# Reading a nanobody's interface with a YheU family protein

A leucine near the start of the target chain sits in a helix, with side chains from two of the binder's loops gathered around it. The target is a YheU family protein from Vibrio, possibly a single domain of it, and the binder is a 125-residue nanobody. Everything said here about structures and binding comes from computed predictions, with nothing measured.

Target sequence: MRIPHHLLSEETFESLVSQFVSEVEGSDLDPTLFSDRVQSAKDLIEKGEIIILFSEMEEAPFLLTKSQCIERFKRIPEYLS

Starting binder: QVQLVESGGGSVQAGGSLRLSCAASGSISSVHAVGWFRQAPGKEREGVAALETRKGRQYYANSVKGRFTVSLDNAKNTVYLQMNSLKPEDTALYYCAAFNVKKNPDGRFILKVYWGQGTQVTVSA

Co-folded model of the target and the binder:
Amino acid sequence: MRIPHHLLSEETFESLVSQFVSEVEGSDLDPTLFSDRVQSAKDLIEKGEIIILFSEMEEAPFLLTKSQCIERFKRIPEYLS
Amino acid sequence: QVQLVESGGGSVQAGGSLRLSCAASGSISSVHAVGWFRQAPGKEREGVAALETRKGRQYYANSVKGRFTVSLDNAKNTVYLQMNSLKPEDTALYYCAAFNVKKNPDGRFILKVYWGQGTQVTVSA
Repeated sequence: MRIPHHLLSEETFESLVSQFVSEVEGSDLDPTLFSDRVQSAKDLIEKGEIIILFSEMEEAPFLLTKSQCIERFKRIPEYLS
Repeated sequence: QVQLVESGGGSVQAGGSLRLSCAASGSISSVHAVGWFRQAPGKEREGVAALETRKGRQYYANSVKGRFTVSLDNAKNTVYLQMNSLKPEDTALYYCAAFNVKKNPDGRFILKVYWGQGTQVTVSA
């Protein structure tokens, strides 16, 4: 299911994005660079360029780009779908 | 655990209005979001409208924007869907849902969805 970021609390959204950035880019970056990476990811999610997906099967969130969604699903999933 | 019971479905002519209600047995304000889904015969279930419970941010499907309004009455522990300017294509079984994002003991985030049983809305031409 694609979840609009507005349906998450600000705290949950921040924590989710921070965890994603830490897992993808590593957490050994300079704290300023890490904060910038988190903000950039949040901005891309707000623009709809990064998609938040929860799978019933896996229960874990996926953060995918539009290109990754098209490759995996042949389309960009609609919100709440 | 949250249990949800929908009411207010029925038959109406095109252009009419209906108000759906969703009564919750648990604290609905403790989940991240509440919303409405619908499923027409032979179609997949689709999201209609949702509301984030702390700040009241709303989401609407493009097909219902300007016609439907989601709201939450915390005192009554009830979610509403006001449906105006109804069209035959709005005919469906409407489900209330509550969403919670939880962090597992292993540190992973999961989505929990609590579903109602649904209420039928039929819009005749």

Residues are numbered sequentially along each chain, without an antibody numbering scheme. Each round mutates the running best binder, initially the starting design, and is compared with it.

## CDR3 and the target's Gln19 and Glu59

Round 1. Is the predicted complex more or less stable with isoleucine 110 to valine?

Result: About equally stable. Both side chains rest against the target's Glu59, so the extra carbon of isoleucine seems dispensable. Ile110 stays.

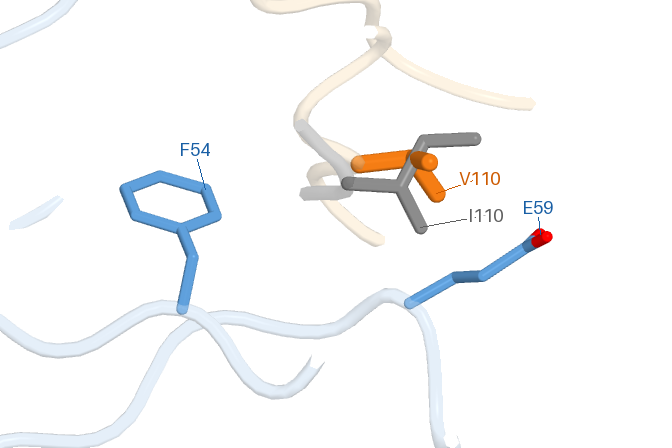
Isoleucine 110 to valine near the target's Phe54 and Glu59, with the old side chain gray, the new one orange and target residues blue. The close-ups each come from a single predicted structure, whose polar contacts are dashed; the text goes by what most predictions agree on, which may be fewer bonds.

Round 2. Which word fits predicted binding after phenylalanine 109 to valine: stronger or weaker?

Result: Neither; about equal. The ring lies across the target's Ser15, Leu16, Gln19 and Pro61, while valine reaches only Pro61. Contacts shift elsewhere too, and new salt bridges to the target's Glu56 and Glu59 may offset the losses. Phe109 stays.

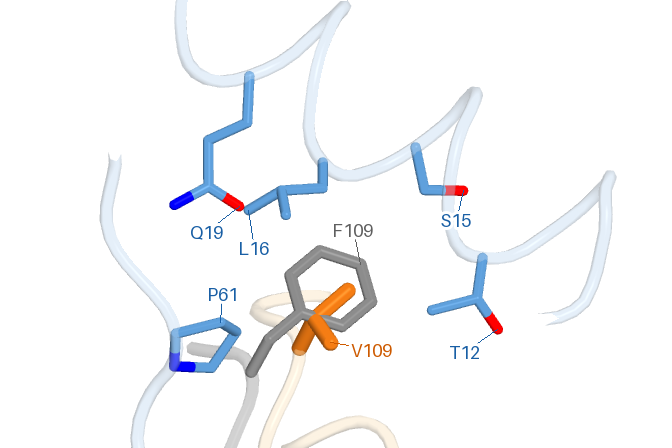
Phenylalanine 109 to valine beside the target's Thr12, Ser15, Leu16, Gln19 and Pro61.

Round 3. Should the binder bind better or worse after arginine 108 to leucine?

Result: Far worse, by prediction, with no reliable placement on the target. Arg108 only grazes the target's Gln19, so its contacts do not explain the drop, though a positive charge may suit this acidic protein. Arg108 stays.

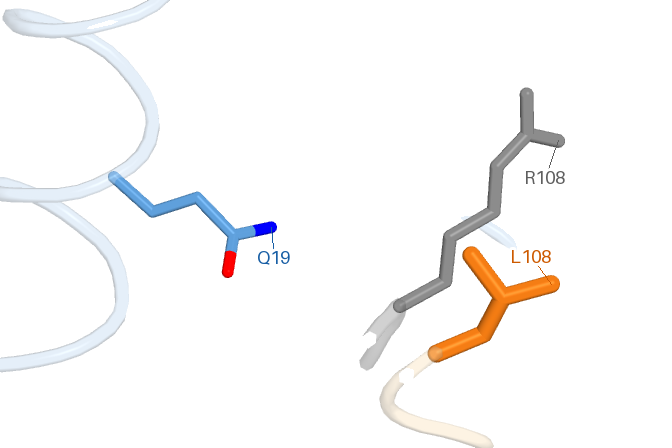
Arginine 108 to leucine, laid onto the earlier pose near the target's Gln19.

## The surface around the target's His6 and Leu7

Round 4. If we change glutamate 52 to arginine, do we lose predicted affinity?

Result: Yes, it falls steeply. Glu52, in CDR2, lies against the target's His6 and Leu7, and the variant has no dependable binding position. Reversing the charge near the binder's Lys55 and Arg57 may crowd positive charges together. Glu52 stays.

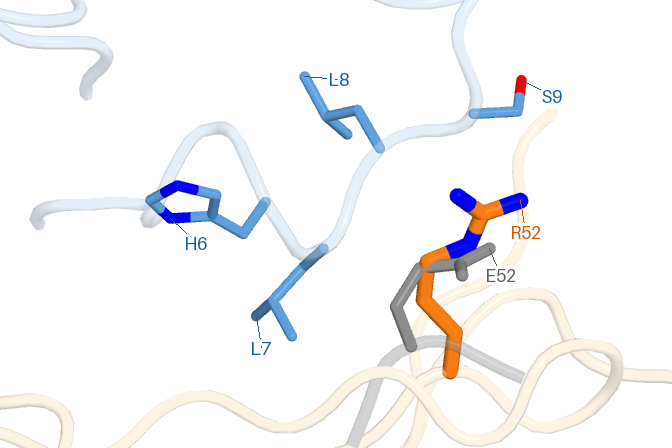
Glutamate 52 to arginine beside the target's His6, Leu7, Leu8 and Ser9.

Round 5. Does glutamate 52 to tryptophan make the modelled complex more or less stable?

Result: Much less stable. Again, no convincing complex forms. A broad, rigid ring may fit poorly against the target's His6 and Leu7, where a flexible chain can bend. Glu52 stays.

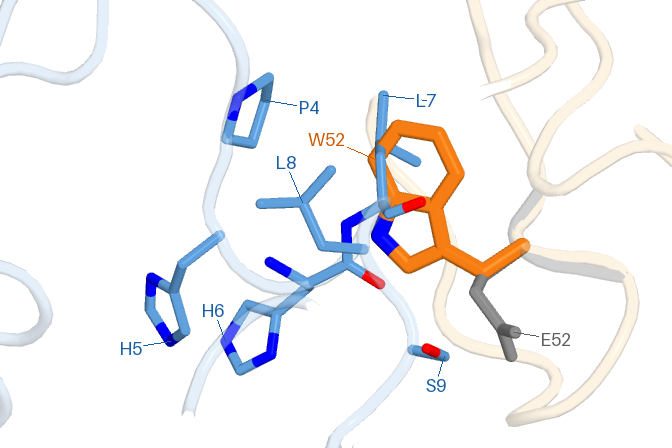
Glutamate 52 to tryptophan, laid onto the earlier pose along the target's Pro4 through Ser9.

Round 6. Is binding expected to be stronger or weaker with alanine 33 to tyrosine?

Result: Far weaker, as modelled. Ala33, in CDR1, touches the target's Leu7, and the tyrosine variant cannot be placed with confidence. The long ring probably overfills that space. Ala33 stays.

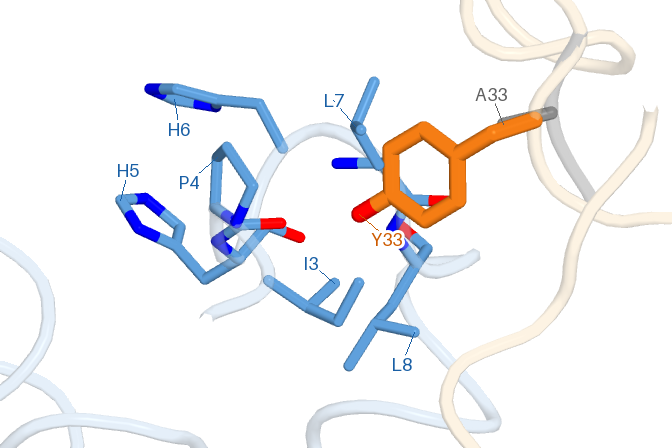
Alanine 33 to tyrosine, laid onto the earlier pose along the target's Ile3 through Leu8.

Round 7. Is binding predicted to be better or worse after tyrosine 59 to arginine, glycine 107 to arginine and leucine 111 to proline?

Result: Much worse, with no trustworthy pose. Tyr59 covers the target's Pro4, Tyr79 and Leu80, Leu111 meets its Ile3 and Phe54, and Gly107 brushes its Gln19. Both hydrophobic patches are at risk, and proline restricts the backbone, but no single mutation can be blamed. None is kept.

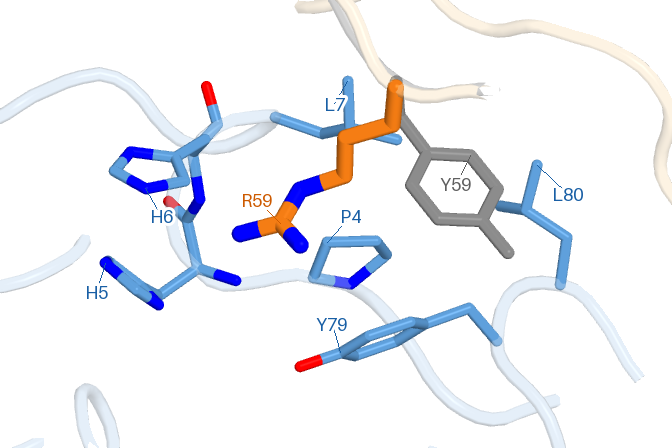
Tyrosine 59 to arginine, laid onto the earlier pose near the target's Pro4 through Leu7, Tyr79 and Leu80.

## The target's strands and neighbouring helices

Round 8. Does leucine 111 to methionine cost predicted affinity?

Result: No, we gain it. Methionine keeps leucine's contacts with the target's Ile3 and Phe54 and adds a backbone hydrogen bond to its Glu59. The flexible, unbranched side chain may let CDR3 settle against the strand. Some neighbouring packing is lost, but the binder's Arg45 pairs with the target's Glu56, and its Gly47 makes a backbone bond to the target's Leu80. Met111 joins the running best.

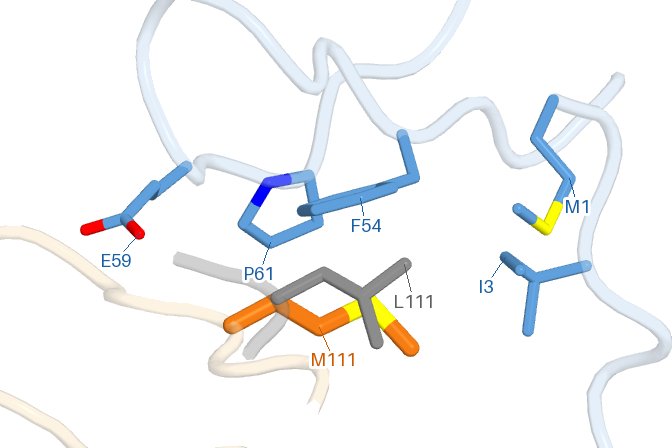
Leucine 111 to methionine among the target's Met1, Ile3, Phe54, Glu59 and Pro61.

Round 9. With glutamate 52 to arginine, arginine 57 to tyrosine and phenylalanine 109 to isoleucine, is the computed complex more or less stable?

Result: More stable. Arg52 hydrogen-bonds to the backbone of the target's His6 and lies against its Leu7 and Leu8. Tyr57 covers the target's His6 and Leu7, where arginine met only His6. Ile109 trades the target's Leu16 and Gln19 for Thr12, keeping Ser15 and Pro61. The binder's Lys103 also bonds to the target's Ser15, and its Arg108 to the target's Glu23.

Arg52 fares badly alone in round 4, so context matters, perhaps the removal of Arg57's charge. The credit cannot be divided, and all three mutations carry forward.

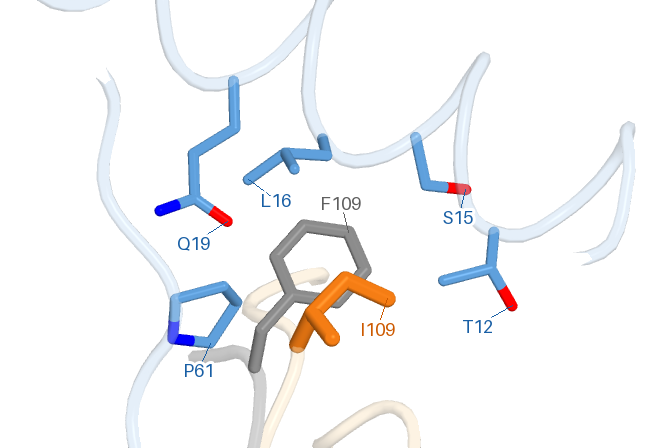
Phenylalanine 109 to isoleucine beside the target's Thr12, Ser15, Leu16, Gln19 and Pro61.

Round 10. Stronger or weaker: what is the prediction for isoleucine 109 to threonine?

Result: Much weaker. Threonine hardly reaches the target's Thr12, Ser15 and Pro61, and the binder's Arg52 loses its bond to the target's His6. Similarly sized valine is tolerated in an earlier background, which suggests that polarity is the trouble. Ile109 stays.

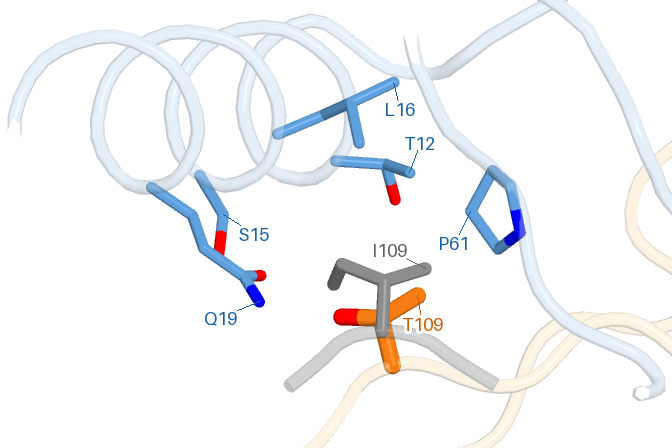
Isoleucine 109 to threonine beside the target's Thr12, Ser15, Leu16, Gln19 and Pro61.

Round 11. Would we expect better or worse binding after tyrosine 57 to tryptophan, glycine 107 to glutamate and arginine 108 to leucine?

Result: Far worse, apparently, and no credible pose emerges. Leucine cannot keep Arg108's salt bridge to the target's Glu23, glutamate brings negative charge toward an acidic surface, and tryptophan may crowd the target's His6 and Leu7. Any of these could contribute, and none is kept.

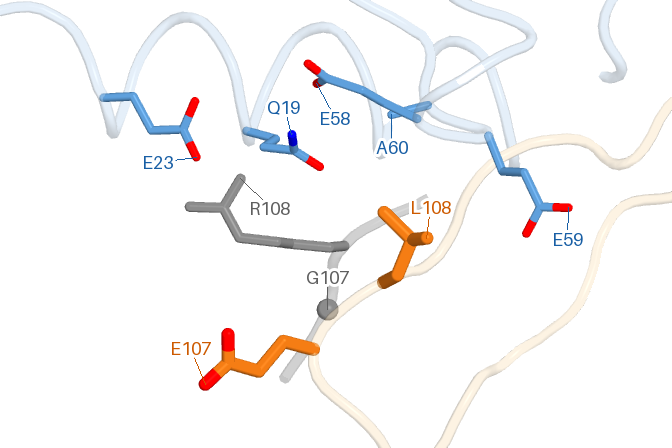
Arginine 108 to leucine and glycine 107 to glutamate, laid onto the earlier pose near the target's Gln19, Glu23, Glu58, Glu59 and Ala60.

## The target's Pro4, Leu7 and tail

Round 12. Do we give up modelled affinity by changing tyrosine 59 to asparagine?

Result: Yes, affinity falls. Tyrosine spans the target's Pro4, Tyr79 and Leu80, while the short, polar asparagine keeps only Pro4. Losing hold of the tail is the likely cost. Tyr59 stays.

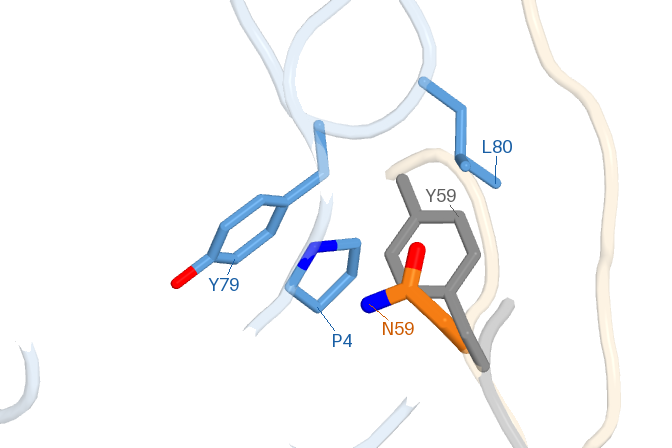
Tyrosine 59 to asparagine near the target's Pro4, Tyr79 and Leu80.

Round 13. Do tyrosine 57 to serine, glutamine 58 to threonine and isoleucine 110 to threonine leave the predicted complex more or less stable?

Result: Less stable. Serine scarcely meets the target's His6 and Leu7, and the binder's Ala33, Arg52 and Arg108 lose contacts too. Position 58 makes no lasting contact either way, and 110 still only skims the target's Glu59. The missing ring is the likeliest cause, though it is not tested alone. None is kept.

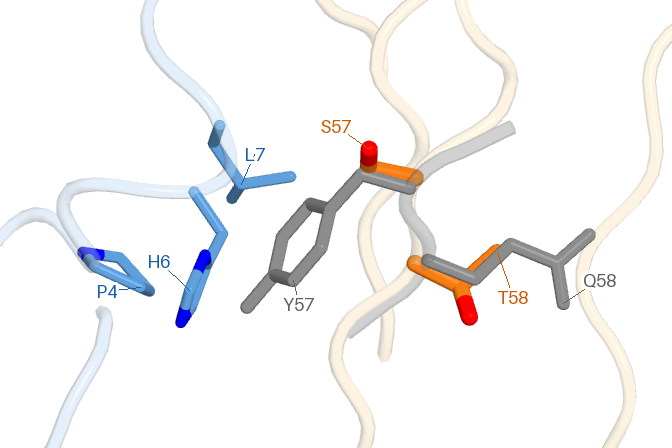
Tyrosine 57 to serine and glutamine 58 to threonine near the target's Pro4, His6 and Leu7.

Round 14. Does tyrosine 59 to phenylalanine give stronger or weaker computed binding?

Result: Neither; about equal. Phenylalanine preserves the contacts with the target's Pro4, Tyr79 and Leu80, suggesting that the ring does the work and the hydroxyl adds little. Tyr59 stays.

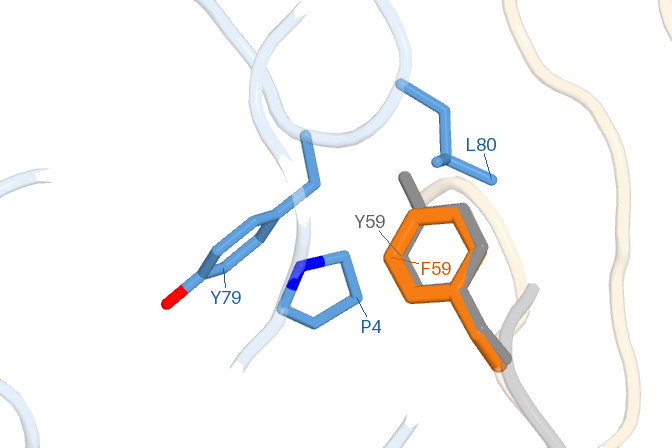
Tyrosine 59 to phenylalanine near the target's Pro4, Tyr79 and Leu80.

Round 15. Is the binder expected to bind better or worse after alanine 33 to isoleucine?

Result: Better. Both residues touch the target's Leu7, but isoleucine probably fills the space more fully without tyrosine's bulk. The binder's Phe99 gains the target's Phe54, while its His32 lets go of the target's Leu8 and Ser9. Ile33 joins the running best.

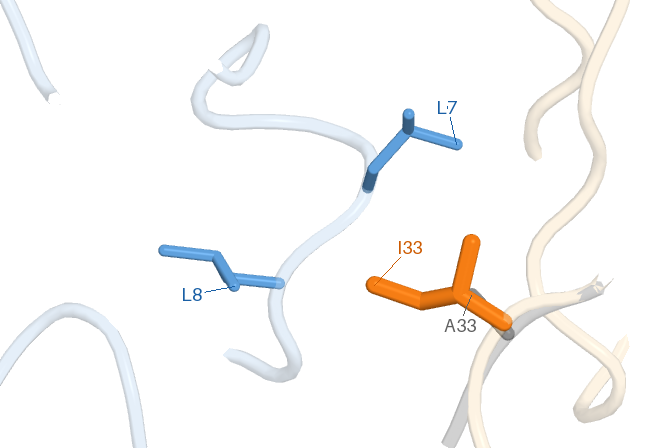
Alanine 33 to isoleucine beside the target's Leu7 and Leu8.

## CDR3 and the hydrophobic centre

Round 16. If we change asparagine 100 to aspartate, does predicted affinity drop?

Result: No, affinity is kept. Neither residue has a steady partner on the target. The binder's His32 regains the target's Ser9, without clear benefit. Asn100 stays.

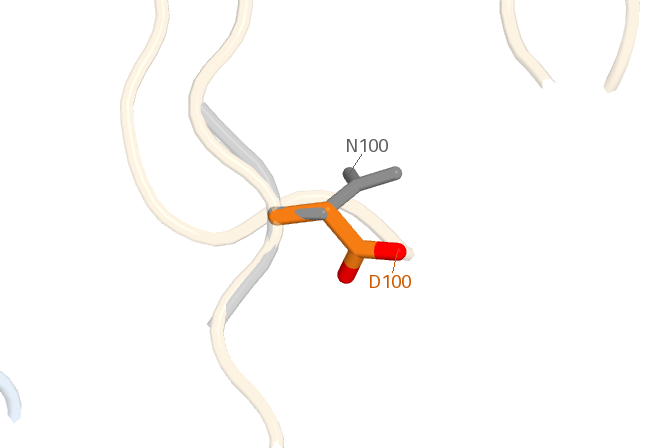
Asparagine 100 to aspartate, with no target residue close enough to draw.

Round 17. Is the modelled complex more or less stable with alanine 50 to serine, tyrosine 59 to valine and phenylalanine 99 to leucine?

Result: Far less stable. Ser50 loosens alanine's contact with the target's Leu7, Val59 no longer reaches its Tyr79 and Leu80, and Leu99 keeps its Phe54 but loses its Met1. The binder's His32 recovers some contacts, but packing on the target's Leu7 and Thr12 thins elsewhere. The losses probably add up, and none of the mutations is kept.

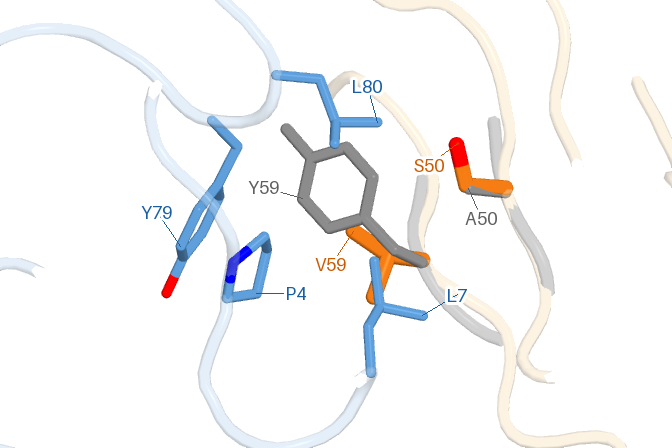
Tyrosine 59 to valine and alanine 50 to serine near the target's Pro4, Leu7, Tyr79 and Leu80.

Round 18. In the present background, is predicted binding stronger or weaker with isoleucine 110 to valine?

Result: Neither; about equal. Both residues only brush the target's Glu59. A salt bridge from the binder's Glu44 to the target's Arg75 disappears at no evident cost. Ile110 stays.

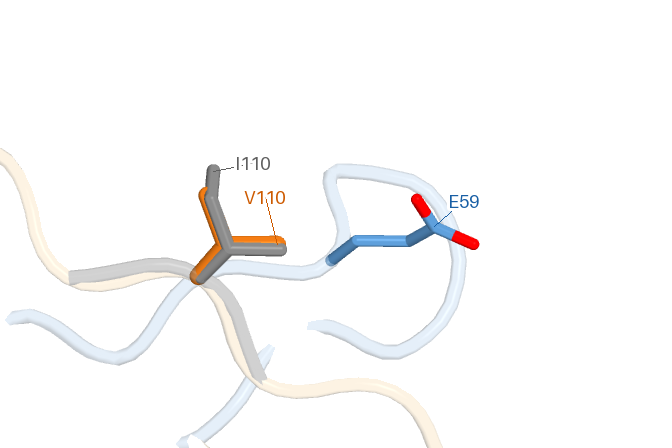
Isoleucine 110 to valine near the target's Glu59.

## The whole interface

The overall best is the design from round 15, which carries Ile33, Arg52, Tyr57, Ile109 and Met111. It is predicted to bind far better than the start, with a confidently modelled interface.

Final binder: QVQLVESGGGSVQAGGSLRLSCAASGSISSVHIVGWFRQAPGKEREGVAALRTRKGYQYYANSVKGRFTVSLDNAKNTVYLQMNSLKPEDTALYYCAAFNVKKNPDGRIIMKVYWGQGTQVTVSA

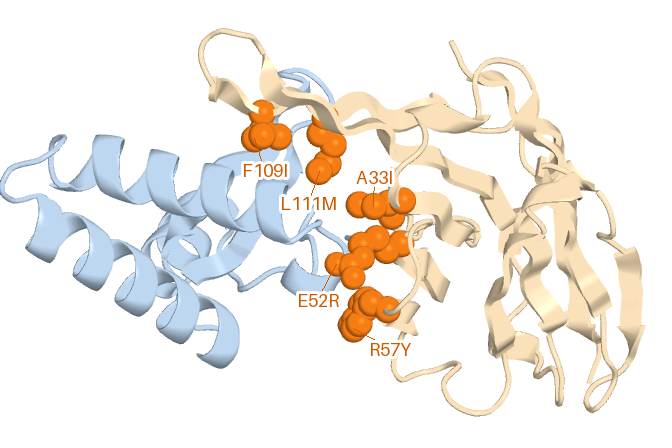
The final complex, with the target pale blue, the binder pale orange and the side chains that differ from the start as orange spheres.

The predictions favor enclosing the target's Leu7 with the binder's Ile33, Ala50, Tyr57 and Tyr59. Arg52 bonds to the backbone on either side of that leucine, but is favored only in the company of other mutations. Position 59 wants an aromatic ring that reaches the target's Pro4, Tyr79 and Leu80.

In CDR3, the predictions favor a hydrophobic residue at 109 against the target's Pro61, methionine at 111 against its Phe54, and Arg108 facing its Glu23. Phe99 links the target's Met1 and Phe54, while positions 100 and 110 tolerate conservative changes. The models argue against oversized rings at 33 and 52, small polar residues at 59 and 109 and probably 57, and leucine at 108.